Interviewer: The target is a tRNA nuclease CdiA C-terminal domain-containing protein from bacteria: MSKKYEVVVKTDLIDSPHDHEMTAAVILAHHFKTNVIFLRPERKKTPDIEANGTKWEVKSPKGDGRKTIDNNLRTARKQSHNIVIDLRRAKLHQKKAEARIRYYLASGPHDIKRLKIITKARKIIDIL

The starting antibody Fv, numbered sequentially along each chain, is: VH: EVQLVQSGAEVKKPGASVKVSCEASGYNITDYAINWVRQATGQGPEWMGWMKVKTYVKGYAQKFQGRVTLTGDTSISTAYMELSSLRSEDTAVYYCARNLRLKGRFGFLGSDLWGRGTLVTVSS VL: DIVMTQSPSILSASVGDRVTITCRASQTVGDYLAWYQQKPAEAPKLLIYKASTLQSGVPSRFSGSGSGTEFTLTISSLQPDDFGIYYCQQLRRYPTNFGQGTKVEIK

Predicted structure:
């Protein structure tokens, strides 16, 4: 085992990430080539994870409609300017989900600085 | 037949490192997190950390952060705990233990399967 | 860190006695509490999890109760095989601390 990127859980135990959230963090750690930390909530507005000093909100939509994408982006923006949309559980086809994300970003003002997608193939796409 | 098999006792000098192995037998190590717990003679157990061997997702007691390294190898169903910069206060029996899971959920309810322990003695 | 305090430190009792061991947390742990028995030269053995759920294979004379900050382990009729040290562990926050133990001695 020559290369390891750790995911460290610092939440309270009862707030432990679900298995799919842990997997998303592992994918991100390998992509960033750094450790990823699940943060302990200090207030309800604490982002989910930190990597290299950057704090990210991770959303994992399950639905098949464009409103699922919009709702996940709307709620994620309340937590961080840096957003990951994990599509591995989404019923919406990846190309449609990606197109909806790009449409959302183009349709009006927003405060998102970075947006990444985790694909069903466990790859990272940089949108913003 | 469901068991955790640990490596043998170790004697170390201060400043050295020790690596304790824990092999899962009779169940799939990837289904559970492995805790590491130590116990000095006459003392209560002390939780050190946990790891999911497949994903390298971990939690540590802050006291040990920086000195403890948890690793594993799913191909041989084995977890490892390495403790560096050893001191005499690190003399203890070191246990690996499997976390009890609720159906379909990650969570810690207690450790339902324990290794027999590995005595690590740190002395000059 | 959450501090777990057990009482008594040592409990001497006769076979057949009902014994009660108390565990107190410095802040609420909800029902995220486990009880273990440890015999000399052995690893701890899980007795109770989620404060009151009996682990498979544990005799029914063992029971747990409590929530929040106060918890009890009860042995309804002490048997010779029950001597040893009992530990509680909270599982709500890191580090998931154990209590310092209660030694149960048979008179």
């Amino acid at each position: 085992m020559s290369k390891k990127y750790e995911v460290v859980v610092k939440t309270d135990l009862i707030d432990s990430p679900h298995d799919h959230e842990m997997t998303a963090a592992v994918i991100l750690a390998h992509h960033f080539k750094t450790n990823v930390i699940f943060l302990r909530p200090e207030r309800k507005k604490t982002p989910d994870i930190e990597a290299n000093g950057t704090k990210w909100e991770v959303k994992s939509p399950k639905g098949d409609g464009r409103k699922t994408i919009d709702n996940n982006l709307r709620t994620a923006r309340k937590q961080s300017h840096n957003i990951v949309i994990d599509l591995r559980r989404a019923k919406l086809h990846q190309k449609k989900a990606e197109a909806r994300i790009r449409y959302y970003l183009a349709s009006g003002p927003h405060d998102i600085k970075r947006l990444k997608i985790i694909t069903k193939a466990r790859k990272i796409i940089d949108i913003l | 037949e469901v068991q955790l098999v640990q490596s043998g006792a170790e004697v170390k000098k201060p400043g050295a490192s020790v690596k304790v192995s824990c092999e899962a037998s009779g169940y799939n190590i990837t289904d559970y997190a492995i805790n590491w717990v130590r116990q000095a003679t006459g003392q209560g157990p002390e939780w050190m950390g946990w790891m999911k061997v497949k994903t390298y997702v971990k939690g540590y007691a802050q006291k040990f952060q920086g000195r403890v390294t948890l690793t594993g190898d799913t191909s041989i169903s084995t977890a490892y705990m390495e403790l560096s910069s050893l001191r005499s206060e690190d003399t203890a029996v070191y246990y690996c233990a499997r976390n009890l899971r609720l159906k379909g959920r990650f969570g810690f309810l207690g450790s339902d399967l324990w290794g027999r322990g590995t005595l690590v003695t740190v002395s000059s | 860190d959450i501090v777990m305090t057990q009482s008594p430190s040592i409990l001497s009792a006769s076979v057949g006695d009902r014994v009660t061991i108390t565990c107190r947390a410095s802040q609420t742990v909800g029902d995220y509490l486990a009880w273990y028995q440890q015999k000399p030269a052995e690893a701890p053995k899980l007795l109770i999890y989620k404060a009151s759920t009996l682990q498979s294979g544990v005799p029914s004379r063992f029971s747990g109760s409590g929530s929040g900050t106060e918890f009890t382990l009860t042995i309804s009729s002490l048997q010779p095989d029950d001597f040893g040290i009992y530990y509680c562990q909270q599982l709500r926050r890191y580090p998931t601390n154990f209590g310092q133990g209660t030694k149960v001695e048979i008179k």

Designer: Every structure and effect on binding here is a computed prediction, not a measurement.

Interviewer: The first round changes light arginine 92 to tyrosine and light tyrosine 94 to arginine, in CDR-L3. The old residues pack on target Ile14 and Leu13, respectively. Does this variant bind less well?

Designer: Yes, it is predicted to bind less well, so the start remains the reference. No reliable pose emerges to show which edit is responsible.

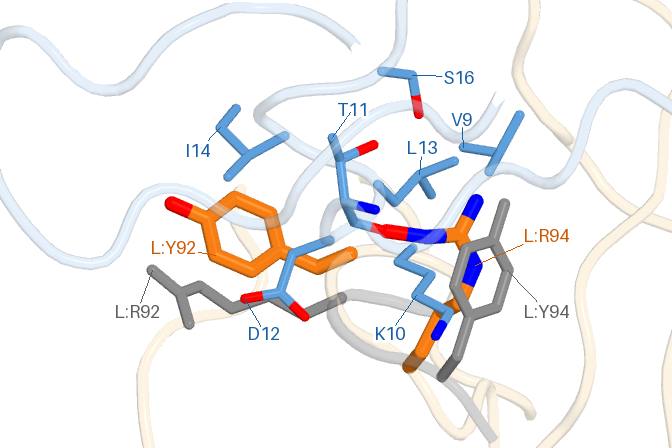
Light arginine 92 to tyrosine and tyrosine 94 to arginine near target Leu13 and Ile14, with old side chains gray, new ones orange and target residues blue. Only one of the repeated predictions is pictured each time, with dashes for its possible hydrogen bonds; the text goes by what most predictions agree on, which may be fewer bonds.

Interviewer: Next come heavy threonine 55 to aspartate, lysine 58 to proline and phenylalanine 106 to glycine, plus light tyrosine 94 to isoleucine. Thr55 grazes target Val26, and Phe106 packs on Ser16 and Met22. Lys58 forms a salt bridge with target Glu6 and backbone hydrogen bonds with Val7 and Val9. Does this sacrifice binding strength?

Designer: Yes, predicted strength falls sharply, and the pose is uncertain. Proline cannot donate a backbone hydrogen bond and glycine has no ring to pack, so either could contribute.

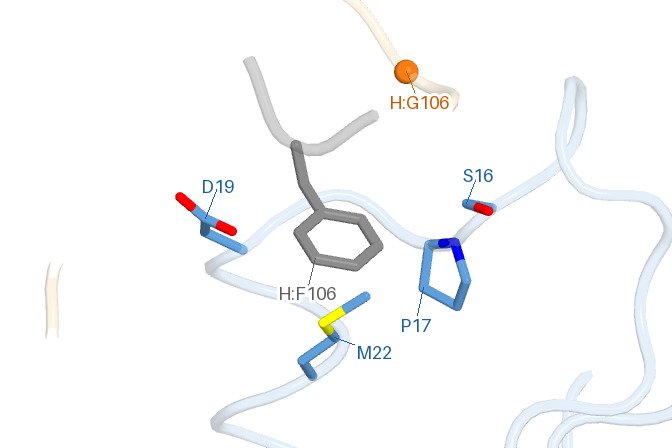
Heavy phenylalanine 106 to glycine, laid onto the earlier pose, near target Ser16 and Met22.

Interviewer: Heavy Lys54, in CDR-H2, makes no stable target contact. How does binding shift, if at all, with lysine 54 to aspartate?

Designer: It shifts upward in the prediction, making this the reference. Asp54 makes no stable contact either. Heavy Phe106 trades packing on target Ser16 for a backbone bond with Pro17, and light Thr96 meets target Leu13. Less positive charge may suit this lysine-rich target, but the contacts don't establish that.

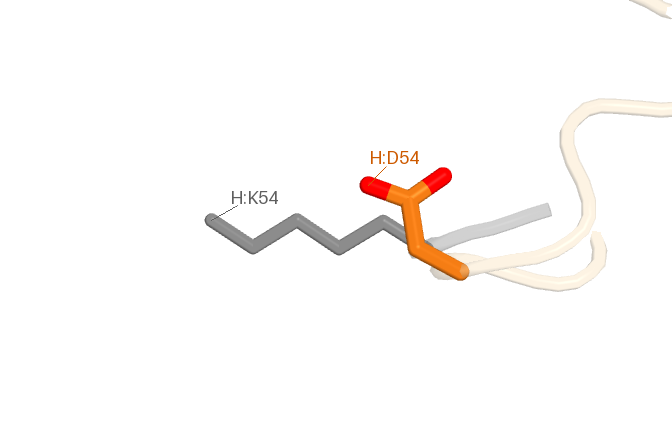
Heavy lysine 54 to aspartate, with no target residue close enough to draw.

Interviewer: Now take heavy aspartate 54 to glutamate, lysine 58 to arginine, glycine 104 to glutamate and arginine 105 to threonine. In CDR-H3, Gly104 bonds to the backbone of target Asp19, while Arg105 hydrogen-bonds to Ser16 and His18. Is affinity expected to increase?

Designer: No, a large decrease is expected, with no dependable pose. Glutamate beside target Asp19 could be repelled, and threonine probably lacks arginine's reach, though neither edit is isolated.

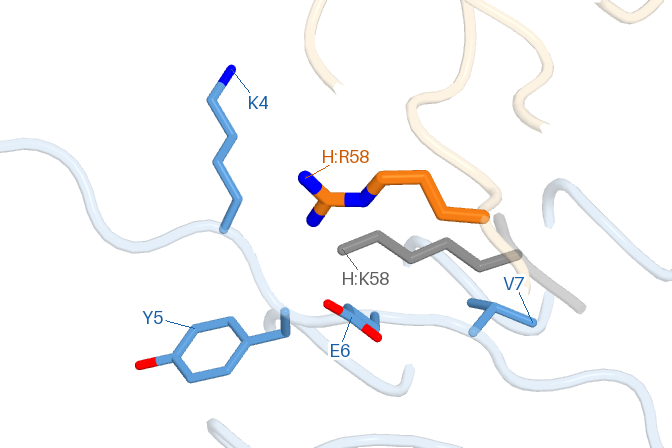
Heavy lysine 58 to arginine near target Glu6 and Val7.

Interviewer: Heavy Gly59 brushes target Val9, and light Tyr94 packs on Val9 and Leu13. How would binding shift with heavy glycine 59 to leucine and light tyrosine 94 to arginine?

Designer: It is predicted to weaken greatly, and the pose is unresolved. Both positions face target Val9, so crowding is possible.

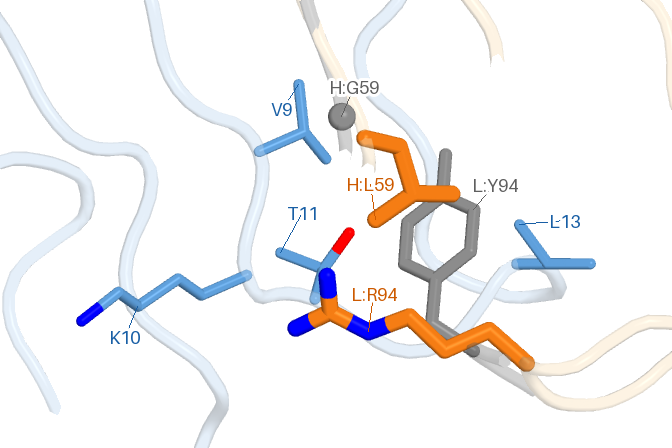
Heavy glycine 59 to leucine and light tyrosine 94 to arginine near target Val9 and Leu13.

Interviewer: Suppose we introduce heavy threonine 55 to leucine and phenylalanine 106 to tyrosine. Thr55 skims target Val26; Phe106 packs on Met22 and bonds through its backbone to Ser16 and Pro17. What happens?

Designer: Predicted binding increases, and both edits join the reference. Leu55 still only skims target Val26. Tyr106 keeps Pro17 and Met22 and adds packing on Asp19, while heavy Gly107 takes up a bond to Ser16. A ring with a polar tip may suit this partly acidic surface, though the credit is shared.

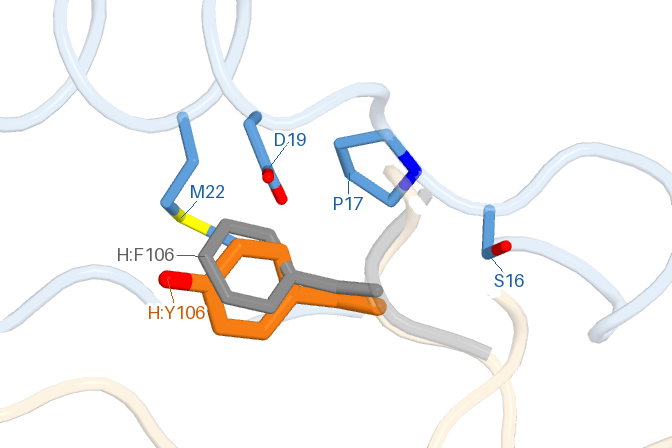
Heavy phenylalanine 106 to tyrosine near target Pro17, Asp19 and Met22.

Interviewer: Heavy Phe108 now lightly touches target Leu13. Does phenylalanine 108 to tyrosine bind less well?

Designer: Yes, the prediction is weaker, although Tyr108 packs more fully on target Leu13. Perhaps its hydroxyl is poorly accommodated beside that nonpolar side chain.

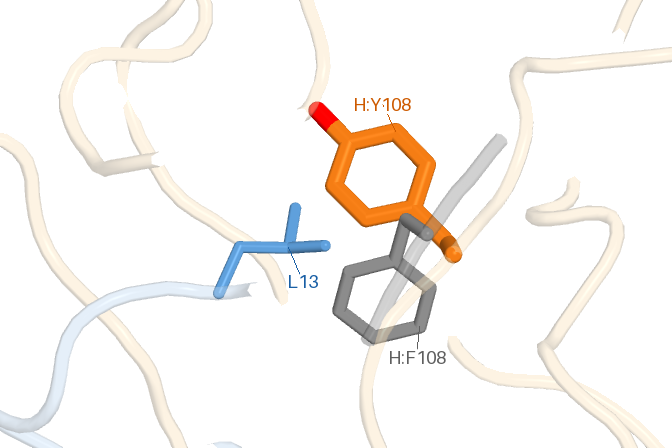
Heavy phenylalanine 108 to tyrosine near target Leu13.

Interviewer: Consider heavy valine 57 to alanine with light arginine 92 to tyrosine. Val57 packs on target Val7 and Met22; Arg92 packs on Ile14 and bonds to Leu13's backbone. Is strength sacrificed?

Designer: No, predicted strength improves, and this becomes the reference. Ala57 keeps only Met22, while Tyr92 keeps both contacts. Heavy Leu55 now packs on target Val26, and light Tyr32 regains contact with Ile14. Alanine may let the loop settle closer, and a ring may cover Ile14 better.

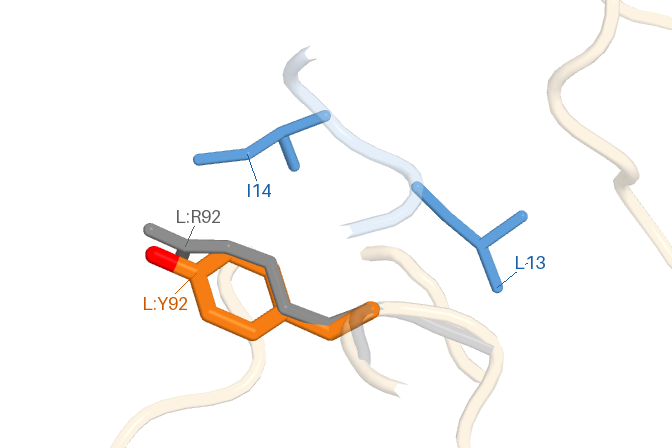
Light arginine 92 to tyrosine near target Leu13 and Ile14.

Interviewer: How does binding shift with heavy leucine 55 to tyrosine and light tyrosine 94 to glutamate? Leu55 rests on target Val26, and Tyr94 on Val9, Lys10, Thr11 and Leu13.

Designer: It shifts far downward in the prediction. Tyr55 adds packing on target Met22 and a hydrogen bond to Thr23, but Glu94 holds no lasting contact. Heavy Ala57 loses Met22, and light Arg93 stops packing on target Asp12. Placing an acid near Asp12 may be part of the cost.

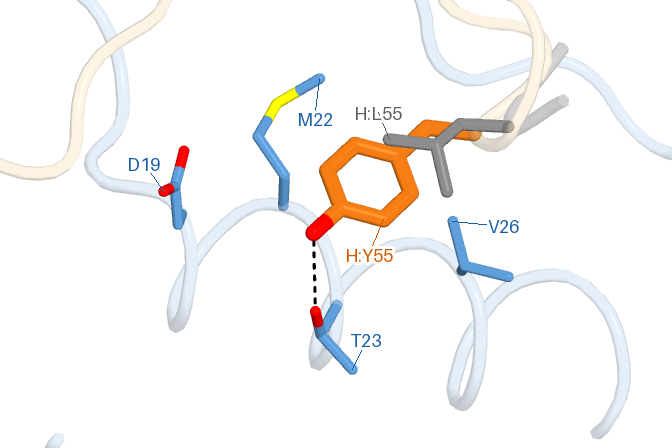
Heavy leucine 55 to tyrosine near target Met22, Thr23 and Val26.

Interviewer: Next are heavy tyrosine 56 to leucine, lysine 58 to proline, glycine 104 to tyrosine and tyrosine 106 to isoleucine. Tyr56 and Lys58 lie along the target strand at Glu6 and Val7; Gly104 and Tyr106 meet Asp19. Is higher affinity expected?

Designer: No, a large drop is expected. Leu56 keeps its contacts and Tyr104 adds a bond to target His18. However, Pro58 loses the salt bridge and the backbone bonds to Val7 and Val9, and Ile106 leaves Asp19. Broken strand pairing is a plausible cause.

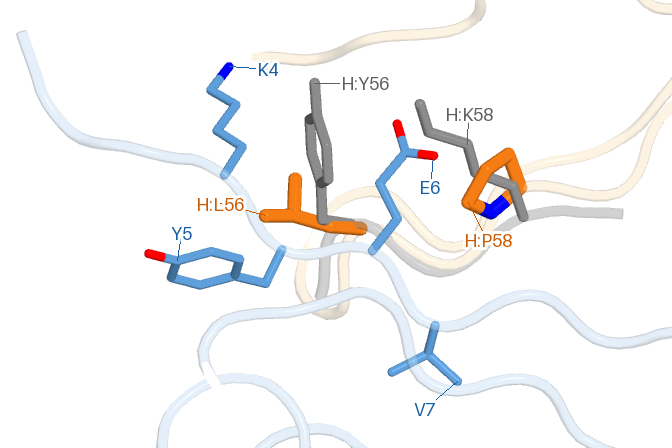
Heavy tyrosine 56 to leucine and lysine 58 to proline near target Lys4, Glu6 and Val7.

Interviewer: Take heavy glycine 104 to alanine with light leucine 91 to tyrosine, tyrosine 92 to phenylalanine and arginine 93 to asparagine. The old residues meet target Asp19, Leu13, Ile14 and Asp12, respectively, the last through a salt bridge. How would binding shift?

Designer: It would weaken greatly, by the prediction. Tyr91 and Phe92 keep the old contacts, but Ala104 loses the backbone bond to target Asp19 and Asn93 loses the salt bridge. Those losses probably matter most.

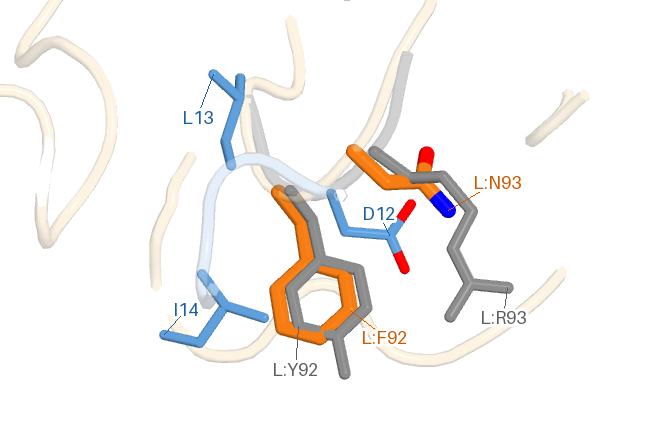
Light tyrosine 92 to phenylalanine and arginine 93 to asparagine near target Asp12, Leu13 and Ile14.

Interviewer: Heavy Tyr106 touches target Pro17, Asp19 and Met22. What happens with tyrosine 106 to tryptophan?

Designer: Predicted binding stays about level, so the reference stands. Trp106 packs on target Pro17 and Met22 and hydrogen-bonds to Asp19. The site seems to accept either polar aromatic.

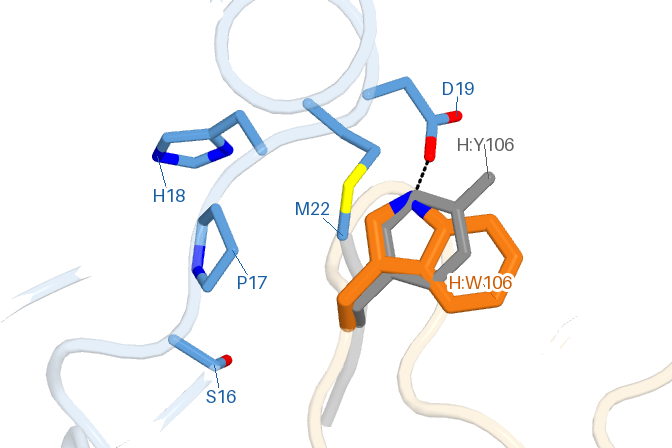
Heavy tyrosine 106 to tryptophan near target Pro17, Asp19 and Met22.

Interviewer: Heavy Ala57 sits against target Met22. Does alanine 57 to isoleucine bind less well?

Designer: Yes, less well in the model. Ile57 reaches target Val7, Met22 and Val26, but heavy Leu55 loses Val26. The extra bulk may displace its neighbor.

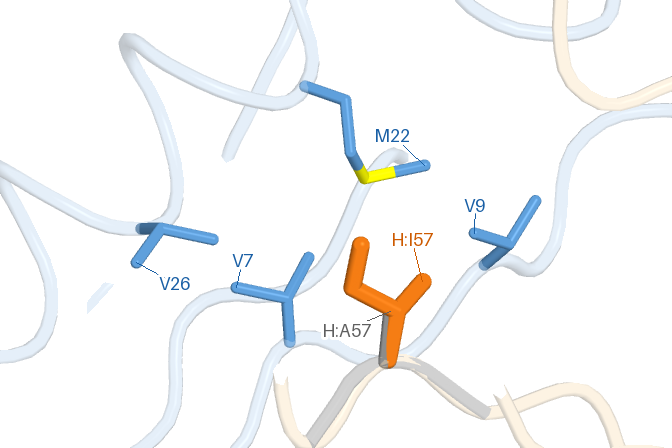
Heavy alanine 57 to isoleucine near target Val7, Met22 and Val26.

Interviewer: Heavy Tyr56 packs on target Lys4 and Glu6 and bonds to Val7's backbone, next to Ala57 on Met22. Do heavy tyrosine 56 to asparagine and alanine 57 to leucine sacrifice strength?

Designer: Yes, a great deal of predicted strength. Asn56 exchanges target Lys4 for a bond to Tyr5's backbone, and Leu57 packs on Val7, Val9 and Met22. Given the isoleucine result, I suspect bulk at 57.

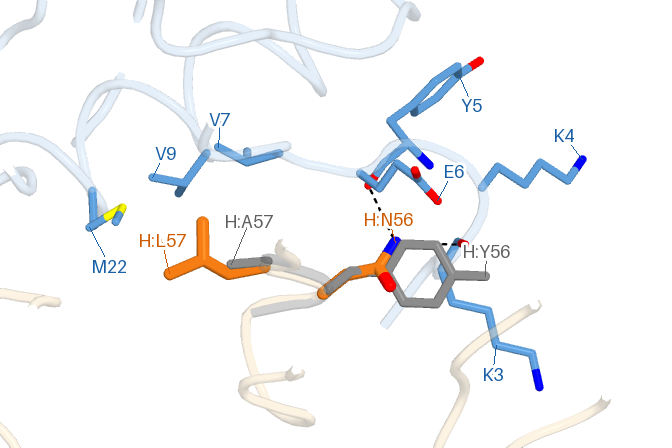
Heavy tyrosine 56 to asparagine and alanine 57 to leucine near target Tyr5, Val7 and Met22.

Interviewer: Light Tyr92 holds target Leu13 and Ile14, and light Arg93 pairs with Asp12. How does binding shift with tyrosine 92 to tryptophan and arginine 93 to lysine?

Designer: It hardly shifts in the prediction, and the reference stays. Trp92 adds packing on target Leu13, while Lys93 touches Asp12 without the salt bridge. Light Tyr94 gains a bond to Asp12 and light Tyr32 loses Ile14, so gains and losses may cancel.

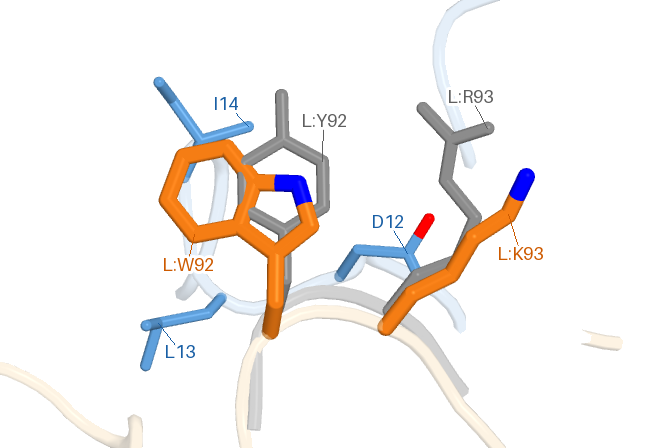
Light tyrosine 92 to tryptophan and arginine 93 to lysine near target Asp12, Leu13 and Ile14.

Interviewer: Now come heavy alanine 57 to glycine, lysine 58 to serine and arginine 105 to glycine, with light tyrosine 92 to asparagine. The old side chains meet target Met22, Glu6, His18 and Ile14, respectively. Is affinity expected to rise?

Designer: No, a steep fall is expected, without a trustworthy pose. Trimming these side chains together probably removes too much packing and charge pairing.

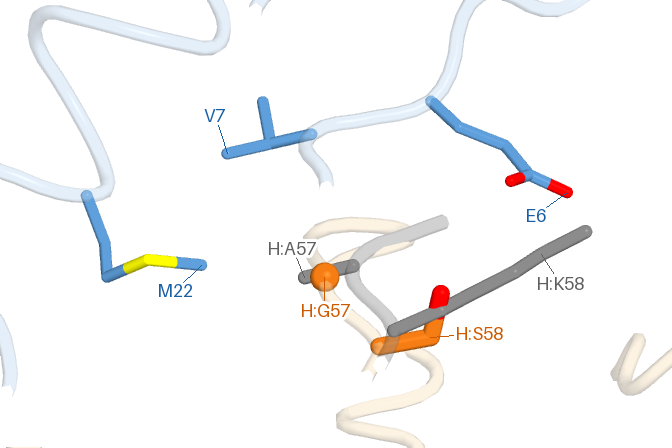
Heavy alanine 57 to glycine and lysine 58 to serine near target Glu6, Val7 and Met22.

Interviewer: Consider heavy threonine 30 to asparagine and tyrosine 56 to asparagine, with light tyrosine 94 to arginine and threonine 96 to serine. Thr30 has no stable contact, Tyr56 covers target Lys4 and Glu6, Tyr94 spans Val9 to Leu13, and Thr96 packs on Leu13. How would binding shift?

Designer: It is predicted to strengthen, giving a new reference. Asn30 stays out of contact, Asn56 keeps target Glu6 and the Val7 backbone bond, and Ser96 only grazes Leu13. Arg94 packs on target Lys10 and hydrogen-bonds to Val9's backbone and Asp12, perhaps replacing ring packing with polar bonds. Both Arg94 and Asn56 appear in earlier losing variants, so context seems to matter.

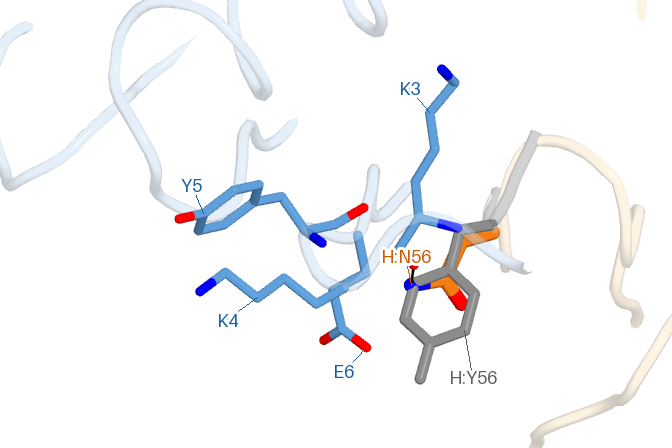
Heavy tyrosine 56 to asparagine near target Lys4, Tyr5 and Glu6.

Interviewer: Which design is best overall?

Designer: That one, with a confidently modelled interface and far better predicted binding than the start. It carries heavy Asn30, Asp54, Leu55, Asn56, Ala57 and Tyr106, and light Tyr92, Arg94 and Ser96: VH: EVQLVQSGAEVKKPGASVKVSCEASGYNINDYAINWVRQATGQGPEWMGWMKVDLNAKGYAQKFQGRVTLTGDTSISTAYMELSSLRSEDTAVYYCARNLRLKGRYGFLGSDLWGRGTLVTVSS VL: DIVMTQSPSILSASVGDRVTITCRASQTVGDYLAWYQQKPAEAPKLLIYKASTLQSGVPSRFSGSGSGTEFTLTISSLQPDDFGIYYCQQLYRRPSNFGQGTKVEIK

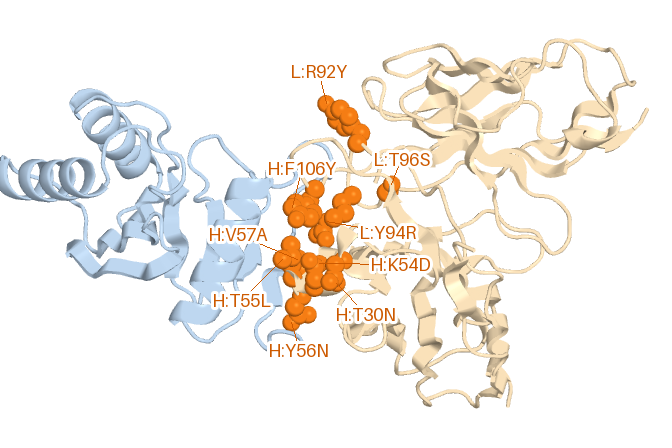
The final complex, with the target pale blue, the binder pale orange and side chains that differ from the start as orange spheres.

Interviewer: What does this target want from a binder?

Designer: The predictions favor backbone pairing between heavy 56 and 58 and the target strand at Val7 and Val9, with heavy Lys58 bridging to Glu6. Against the target helix, they favor small heavy Ala57 on Met22 and nonpolar heavy Leu55 on Val26. Around target Ser16 to Asp19, they favor heavy Arg101, Gly104, Arg105 and tyrosine or tryptophan at 106. Target Leu13 and Ile14 suit heavy Phe108 and an aromatic at light 92, while Asp12 suits a positive residue at light 93. Light 94 can be tyrosine or, in the right company, arginine.

They disfavor bulk at heavy 57 and tyrosine at heavy 108. From combined edits only, they also caution against proline at heavy 58, replacing heavy Gly104 and an acid at light 94. Extra contacts alone do not guarantee better predicted binding.